Reshaping a minibinder against a bacterial acyl-CoA thioesterase

The starting design was an 86-residue minibinder that lay along the edge of a β-sheet in its target, an acyl-CoA thioesterase from Acidobacteriota. All structures and outcomes described here were computed, and none was tested by experiment.

Target sequence: MGIVYHGAYVSWFEVARTEYCRAAGFPYRRMEDSGLLILVTRVECVYRRPARYDDRVLVRARVTELASRGLAFAYDVLDENGRRLADGASRHVFADVKGRPARAPEEVLEVLERFRGA

Starting binder sequence: MKIDDPNDIVLEKKGKKARLRVKIEPYYNPILDAYRVYVSAVANPDDPNPELEIMLKIVKDESELKRAAEELVRELEEELRKRGYL

Predicted starting complex, target first:
Amino acid sequence: MGIVYHGAYVSWFEVARTEYCRAAGFPYRRMEDSGLLILVTRVECVYRRPARYDDRVLVRARVTELASRGLAFAYDVLDENGRRLADGASRHVFADVKGRPARAPEEVLEVLERFRGA
Amino acid sequence: MKIDDPNDIVLEKKGKKARLRVKIEPYYNPILDAYRVYVSAVANPDDPNPELEIMLKIVKDESELKRAAEELVRELEEELRKRGYL
């Protein structure tokens, strides 16, 4: 068959989100070392075309909401010919290391906002 | 390439208007029933609206990881050159 498992798309969103934060200057590991977690509270994926093993996939991520208590992402997944394989969204809350809701430090918000809209 | 640590293979390349980062996950992913490799690039990293692009592949065989990574780097570099970022 050669078609990837449908849950693979969610793992691709995670890659994009992780790389987004790293590129902005606040990789997930740095946040965690400072006591801040980003917890997924909702994920949606609209599957449009199947992806196959060995296919090149392009993933784009952008922040669609950013606030002191959480953020949201939107995602596009394209094949090597630019055709849309999927699109999606995720919602997240900031939390402390015990998983309780927390506010992101202003430094984190400033870094993510600058990258998002600068 | 050694396949001991999920962060072992991180390569960076700096062009005039872009930085590329290659990451190979050298371990079997049971959710994917495969291995995953990706490259990312930040174009215009010093300007407003930097652009992030991530290209990835899922391969069934660990022996294909290096070839897949090289192909992804070439494709991403070609795209960045077309847009004047390298």
């Amino acid at each position: 068959m050669g078609i990837v498992y449908h849950g693979a798309y969610v793992s691709w969103f995670e890659v994009a989100r992780t790389e987004y934060c790293r590129a902005a200057g606040f990789p997930y590991r740095r946040m965690e070392d400072s006591g801040l977690l980003i917890l997924v509270t909702r994920v949606e994926c609209v599957y449009r075309r199947p992806a196959r093993y060995d296919d090149r996939v392009l993933v784009r991520a952008r922040v669609t909401e950013l606030a002191s208590r959480g953020l949201a992402f939107a995602y596009d997944v394209l094949d090597e010919n630019g055709r849309r394989l999927a699109d999606g969204a995720s919602r997240h809350v900031f939390a402390d290391v015990k998983g309780r809701p927390a506010r992101a430090p202003e430094e984190v918000l400033e870094v993510l906002e600058r990258f998002r809209g600068a | 390439m050694k396949i001991d640590d999920p962060n072992d293979i991180v390569l960076e390349k700096k062009g005039k208007k872009a930085r590329l980062r290659v990451k190979i996950e050298p371990y079997y992913n049971p959710i994917l029933d495969a291995y995953r490799v990706y490259v990312s690039a930040v174009a215009n990293p010093d300007d407003p609206n930097p652009e992030l692009e991530i290209m990835l592949k899922i391969v069934k065989d660990e022996s294909e990881l290096k070839r897949a990574a090289e192909e992804l780097v070439r494709e991403l570099e070609e795209e960045l050159r077309k847009r004047g970022y390298l």

The binder's fourth strand paired with the target through backbone hydrogen bonds from Ile54, Leu56 and Ile58. Side chains from its third and fourth strands covered the target helix bearing Trp12, Val15, Ala16, Glu19 and Tyr20, while its own helix reached the target's Arg56. Each variant was made from the running best, initially this design, and compared with it.

The first variant changed leucine 52 to glutamate, leucine 56 to phenylalanine, and lysines 57 and 60 to alanine. It was predicted to diminish binding sharply. No reliable pose emerged, so the cause was unclear, although all four residues had touched the target, and a charge now replaced the leucine that had rested on the target's Tyr20.

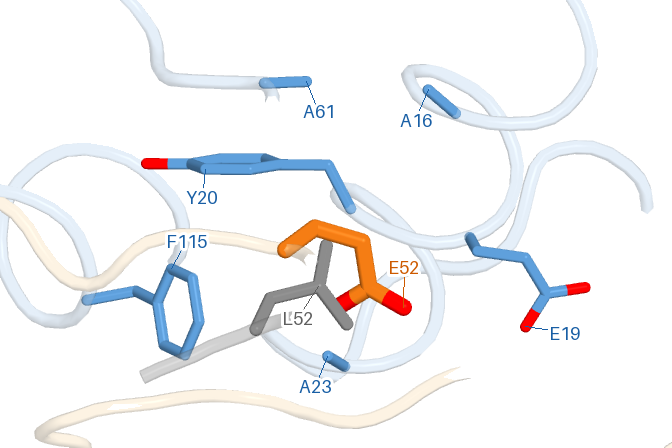
Leucine 52 to glutamate near the target's Glu19 and Tyr20, with the old side chain gray, the new one orange and target residues blue. The close-ups each come from a single predicted structure, whose polar contacts are dashed; a bond that most other predictions lack is treated as absent in the text.

Arginine 36 to valine, paired with leucine 56 to phenylalanine, was computed to be unfavorable. Phe56 kept its strand pairing and spread over the target's Trp12, Val15 and Val59. The short valine, however, lost the arginine's hydrogen bond to the target's Ser11 and its contact with Val15. Either mutation could have been responsible.

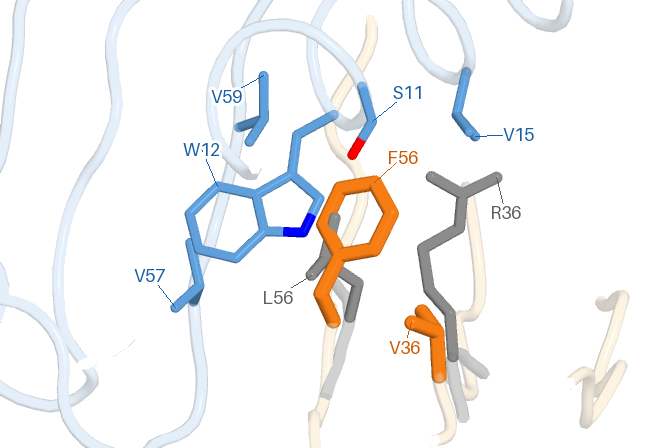
Arginine 36 to valine and leucine 56 to phenylalanine, with the target's Ser11, Trp12 and Val15.

Tyrosine 38 to serine with aspartate 47 to glycine was predicted to boost binding, and this became the running best. Serine gave up the tyrosine's contacts with the target's Val15 and Glu19, and position 47 had no lasting contact before or after. The gain may have been indirect, since the binder's Lys23 and Glu79 formed new salt bridges to the target's Glu19 and Arg60, respectively.

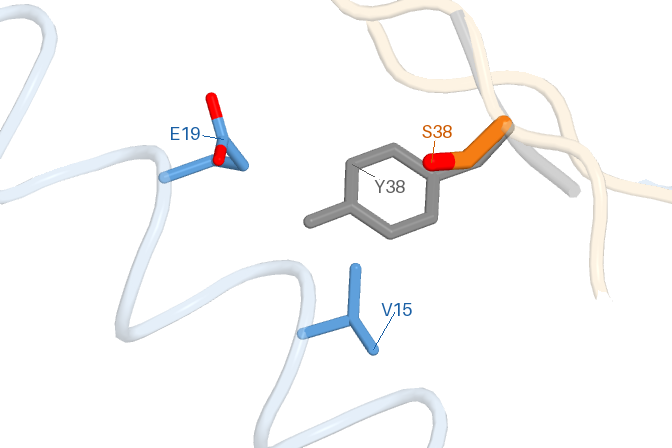
Tyrosine 38 to serine, with the target's Val15 and Glu19.

Combining arginine 21 to glutamine, methionine 55 to alanine, leucine 56 to proline and arginine 83 to lysine was strongly unfavorable in the computation. The model could not place the binder with confidence. Proline was a plausible culprit, because it lacks the amide hydrogen that a strand uses to pair, here with the target's Val57. Alanine also removed most of a side chain that had covered the target's Arg56 and Leu58.

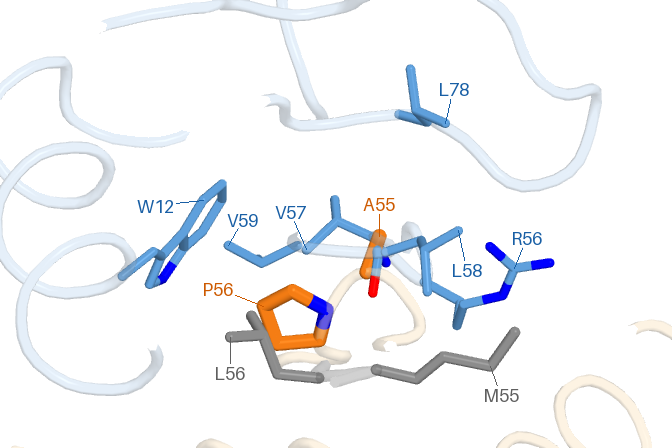
Leucine 56 to proline and methionine 55 to alanine, laid onto the earlier pose beside the target's Trp12, Arg56, Val57 and Leu58.

On its own, asparagine 44 to lysine was computed to be favorable and was carried forward. Neither side chain held a steady contact with the target. Further along the loop, however, the binder's Gly47 and Asn49 gained backbone hydrogen bonds to the target's Ala118 and Arg116, suggesting that the loop had settled against the target's C-terminal end. The binder's Ser40 meanwhile lost its hydrogen bond to the target's Glu19.

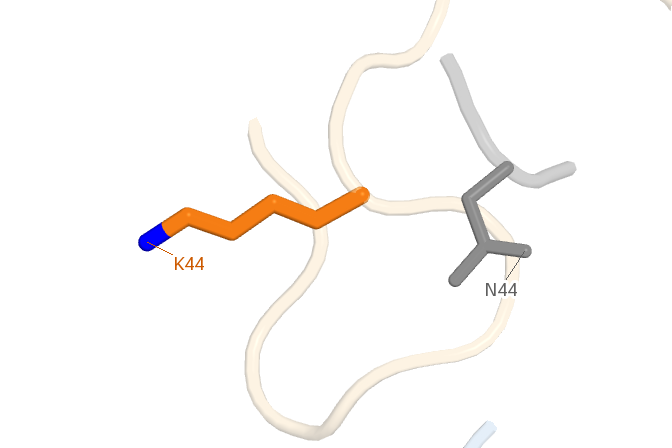
Asparagine 44 to lysine, with the old binder laid onto the new pose and no target residue near enough to draw.

Asparagine 49 to proline was predicted to diminish binding greatly. The backbone bond from this position to the target's Arg116 disappeared, as did the one from Gly47, and the pose shifted. Proline's rigid ring and missing amide hydrogen probably did not suit a loop that bound through its backbone.

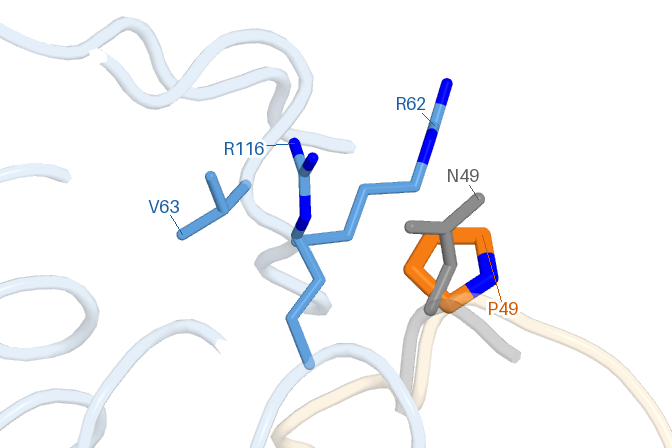
Asparagine 49 to proline, with the target's Arg62, Val63 and Arg116.

Leucine 52 to arginine with glutamate 75 to aspartate was also computed to be highly unfavorable. Arg52 made a salt bridge to the target's Glu19 but lost the leucine's contact with Ala16 on the same helix. Asp75 still touched the target's Arg56, without the earlier salt bridge. The new ion pair may have been poor compensation for nonpolar packing.

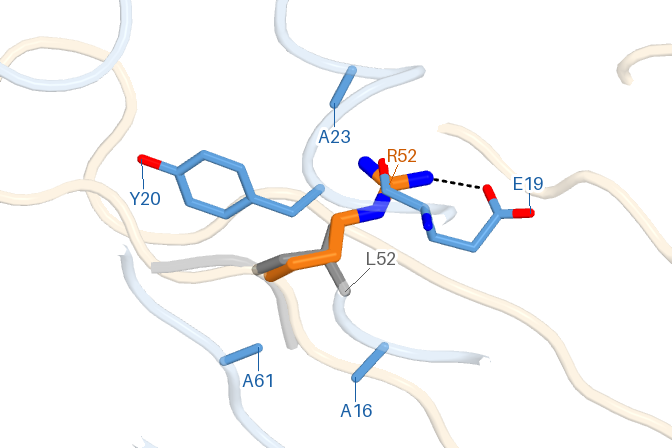
Leucine 52 to arginine, with the target's Ala16, Glu19 and Tyr20.

A large drop in binding was predicted for leucine 52 to methionine, leucine 72 to phenylalanine, glutamate 75 to glutamine and glutamate 79 to tryptophan together. The two glutamate mutations removed salt bridges to the target's Arg56 and Arg60, a likely cost on this positively charged strand. Phe72 stayed against the target's Arg56, while Met52 lacked the leucine's contact with the target's Ala16 and its backbone bond to Ala61.

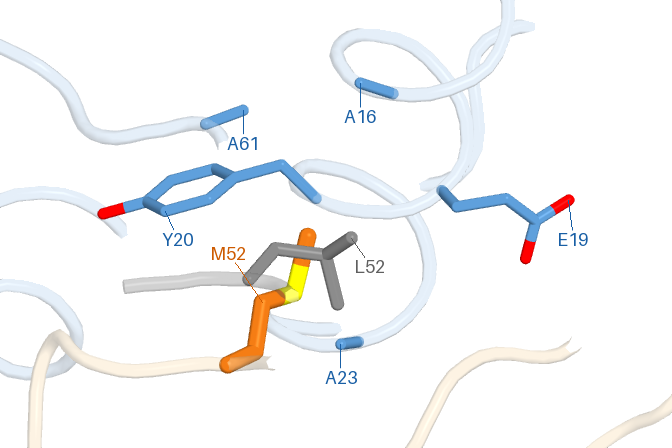
Leucine 52 to methionine, with the target's Ala16, Glu19, Tyr20 and Ala61.

Another variant changed arginine 36 to lysine, glutamate 51 to histidine, leucine 52 to isoleucine and glutamate 53 to asparagine, and was computed to be very unfavorable. Again two salt bridges vanished, this time to the target's Arg62 and Arg60. The β-branched Ile52 kept Tyr20 on the target helix but lost Ala16 and Glu19. Position 36 only grazed the target with either side chain.

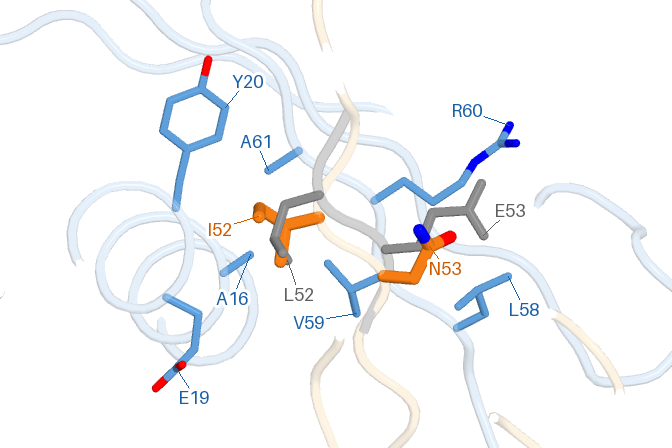
Leucine 52 to isoleucine and glutamate 53 to asparagine, with the target's Ala16, Tyr20, Leu58 and Arg60.

Leucine 32 to tryptophan alone was predicted to diminish binding. The side chain's contact moved from the target's Met1 to Ala8, and the binder's Lys60 also left Met1. The bulky ring may have fitted this edge of the interface less well.

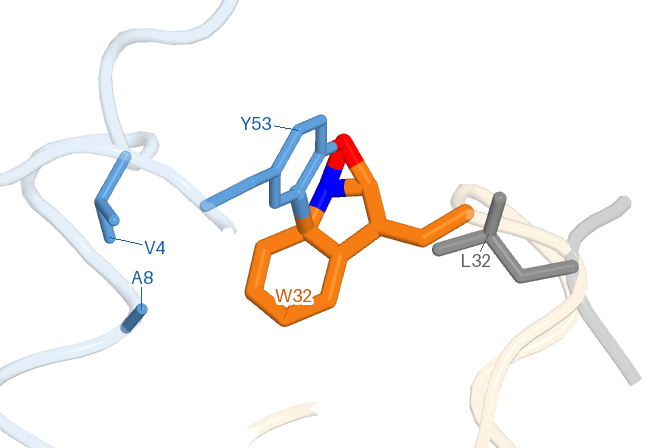
Leucine 32 to tryptophan, with the old binder laid onto the new pose near the target's Val4, Ala8 and Tyr53.

Arginine 83 to lysine preserved the charge, yet was computed to be strongly unfavorable. The arginine had lain against the target's Arg60, whereas lysine remained nearby without packing. Flat guanidinium groups can stack despite their like charges, which may explain the preference. The binder's Glu53 also lost its packing against that target arginine.

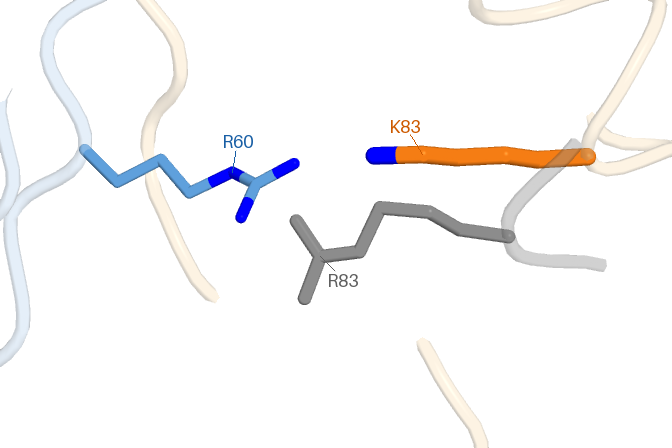
Arginine 83 to lysine, with the target's Arg60.

Proline 45 to isoleucine, leucine 52 to arginine, glutamate 79 to isoleucine and arginine 83 to phenylalanine together were predicted to diminish binding severely. No dependable pose was found. The mutations replaced two partners of the target's Arg60 and put a charge at position 52, but their effects could not be separated.

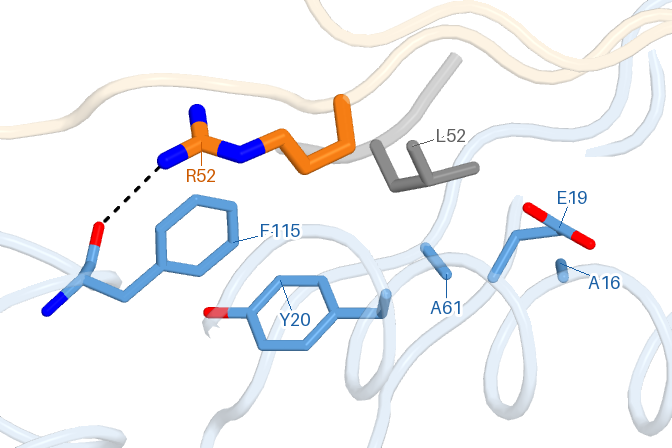
Leucine 52 to arginine, with the target's Ala16, Glu19 and Tyr20.

Serine 40 to alanine was computed to be markedly unfavorable. Both side chains only brushed the target's Glu19, so local contacts did not explain the size of the effect. Elsewhere, the binder's Ile54 lost its packing against the target's Val59, hinting at a subtle change in how the strands met.

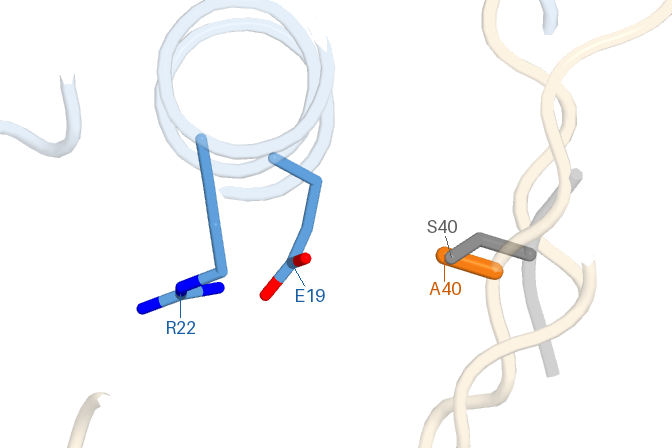
Serine 40 to alanine, with the target's Glu19 and Arg22.

Predicted binding diminished when arginine 21 to aspartate, leucine 32 to methionine, glycine 47 to leucine and isoleucine 58 to phenylalanine were combined. Asp21 turned a like-charge pairing with the target's Arg22 into a salt bridge, Met32 reached the target's Tyr53, and Phe58 met both Trp12 and Tyr53. These gains were apparently outweighed, perhaps by the loss of the backbone bond from position 47 or of the binder helix's packing on the target's Leu58 and Arg60.

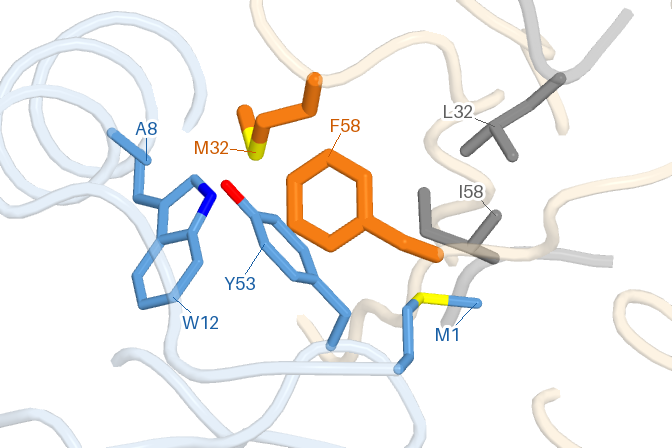
Isoleucine 58 to phenylalanine and leucine 32 to methionine, with the target's Met1, Trp12 and Tyr53.

Valine 42 to leucine, asparagine 49 to aspartate, glutamate 51 to tyrosine and leucine 52 to lysine formed a set computed to be deeply unfavorable. Leu42 added a contact with the target's Ala23. However, Asp49 lost the backbone bond to the target's Arg116, Tyr51 lost the salt bridge to Arg62, and Lys52 no longer paired with Ala61. That end of the paired strand seemed to have loosened.

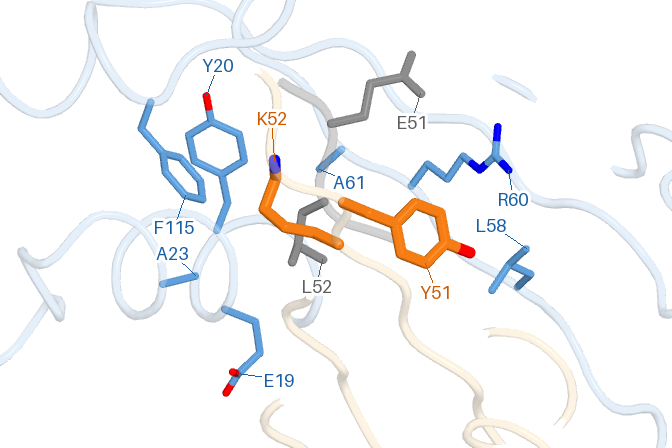
Leucine 52 to lysine and glutamate 51 to tyrosine, with the target's Tyr20, Arg60, Ala61 and Phe115.

Serine 38 back to tyrosine, leucine 52 to methionine, isoleucine 58 to glutamine and glutamate 75 to aspartate were together predicted to boost binding, giving a new running best. Tyr38 again covered the target's Val15 and Glu19. Gln58, whose predecessor had touched the target's Met1, hydrogen-bonded to Trp12 and paired with the backbone of Asp54. Met52 retained the leucine's contacts, and Asp75 held the salt bridge to the target's Arg56, though Gly47 lost its backbone bond. Both Met52 and Asp75 had appeared in unfavorable variants, so their value probably depended on context, and no single mutation could be credited.

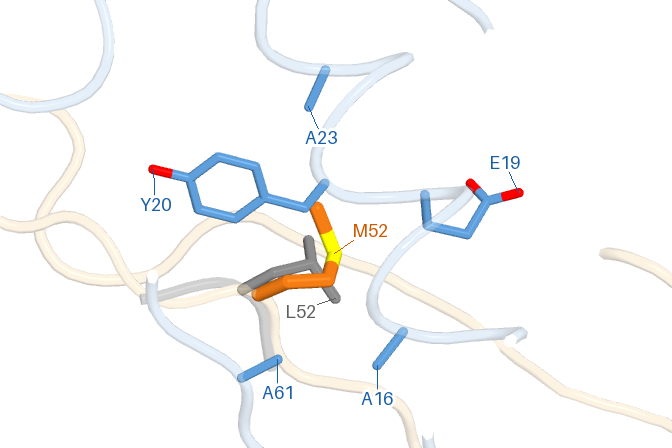
Leucine 52 to methionine, with the target's Ala16, Glu19, Tyr20 and Ala61.

Arginine 21 to glutamate, aspartate 33 to tryptophan, valine 59 to leucine and aspartate 75 to glutamine were predicted to diminish binding steeply. Glu21 gained a salt bridge to the target's Arg22, but faced a like charge at Glu19, which the arginine had bridged. Gln75 reduced the salt bridge with the target's Arg56 to a hydrogen bond. These electrostatic losses probably outweighed Leu59's closer contact with the target's Asp54, while Trp33 hardly touched the target.

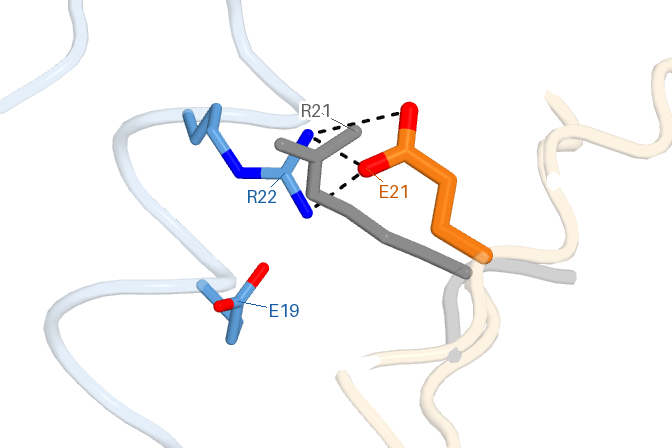
Arginine 21 to glutamate, with the target's Glu19 and Arg22.

The computation was also very unfavorable for leucine 32 to threonine, aspartate 33 to valine, methionine 52 to tyrosine and isoleucine 54 to tryptophan. Thr32 lost its hold on the target's Ala8 and Tyr53, and position 33 remained peripheral. The two aromatic residues kept their backbone pairing, but the binder's Arg36 and Ser40 lost hydrogen bonds to the target helix, suggesting that the larger rings crowded it.

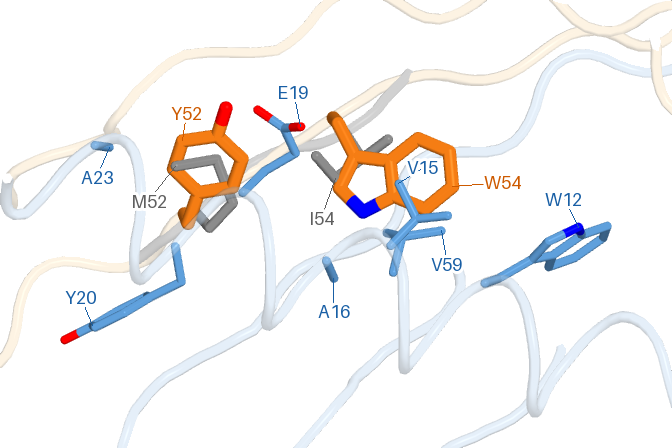
Isoleucine 54 to tryptophan and methionine 52 to tyrosine, with the target's Trp12, Val15, Ala16, Glu19 and Tyr20.

Leucine 32 to methionine with methionine 55 to tyrosine was computed to be unfavorable. Both kept their old contacts, and Met32 added the target's Ser11. The binder's Glu79, however, lost its packing on the target's Leu58 and its salt bridge to Arg60, possibly displaced by the tyrosine, which also lay on Leu58.

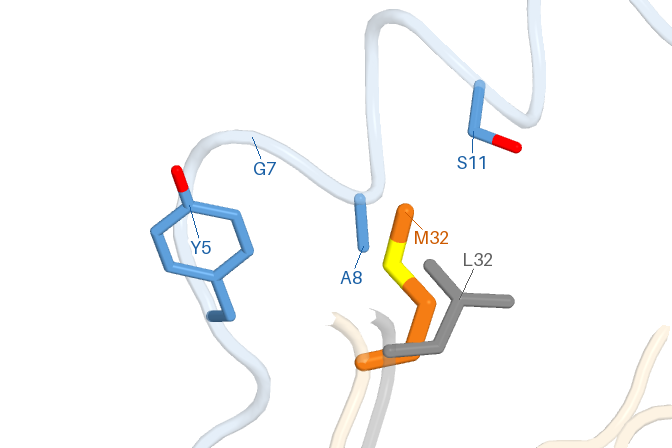
Leucine 32 to methionine, with the target's Tyr5, Ala8 and Ser11.

The best design overall therefore carried five mutations from the start: asparagine 44 to lysine, aspartate 47 to glycine, leucine 52 to methionine, isoleucine 58 to glutamine and glutamate 75 to aspartate. It was predicted to bind far better than the starting design, with a confidently modelled interface.

Final binder sequence: MKIDDPNDIVLEKKGKKARLRVKIEPYYNPILDAYRVYVSAVAKPDGPNPEMEIMLKQVKDESELKRAAEELVRDLEEELRKRGYL

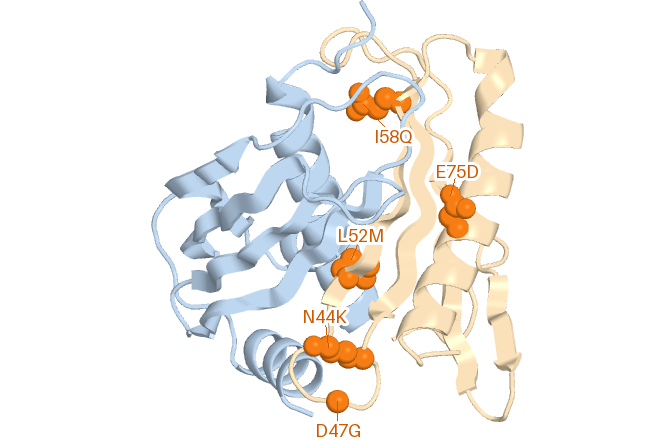
The final complex, with the target pale blue, the binder pale orange and side chains that differ from the start as orange spheres.

The predictions favored a binder that extended the target's sheet through backbone bonds at binder positions 52, 54, 56 and 58. Toward the target helix, they favored nonaromatic, hydrophobic side chains: methionine or leucine at 52, isoleucine at 54 and leucine at 56, with glutamine at 58 meeting the target's Trp12. Toward the target's Arg56 and Arg60, they favored acidic residues at binder positions 53, 75 and 79, supported by Arg83. At the margins, the binder's Leu32, Ser40, Lys44 and Asn49 were each preferred in single comparisons. Proline in the paired strand or at position 49, a charge at 52, bulky rings at 32, 52 or 54, and loss of the acidic residues facing the target's arginines all accompanied weaker predicted binding, although most were tested only in combination.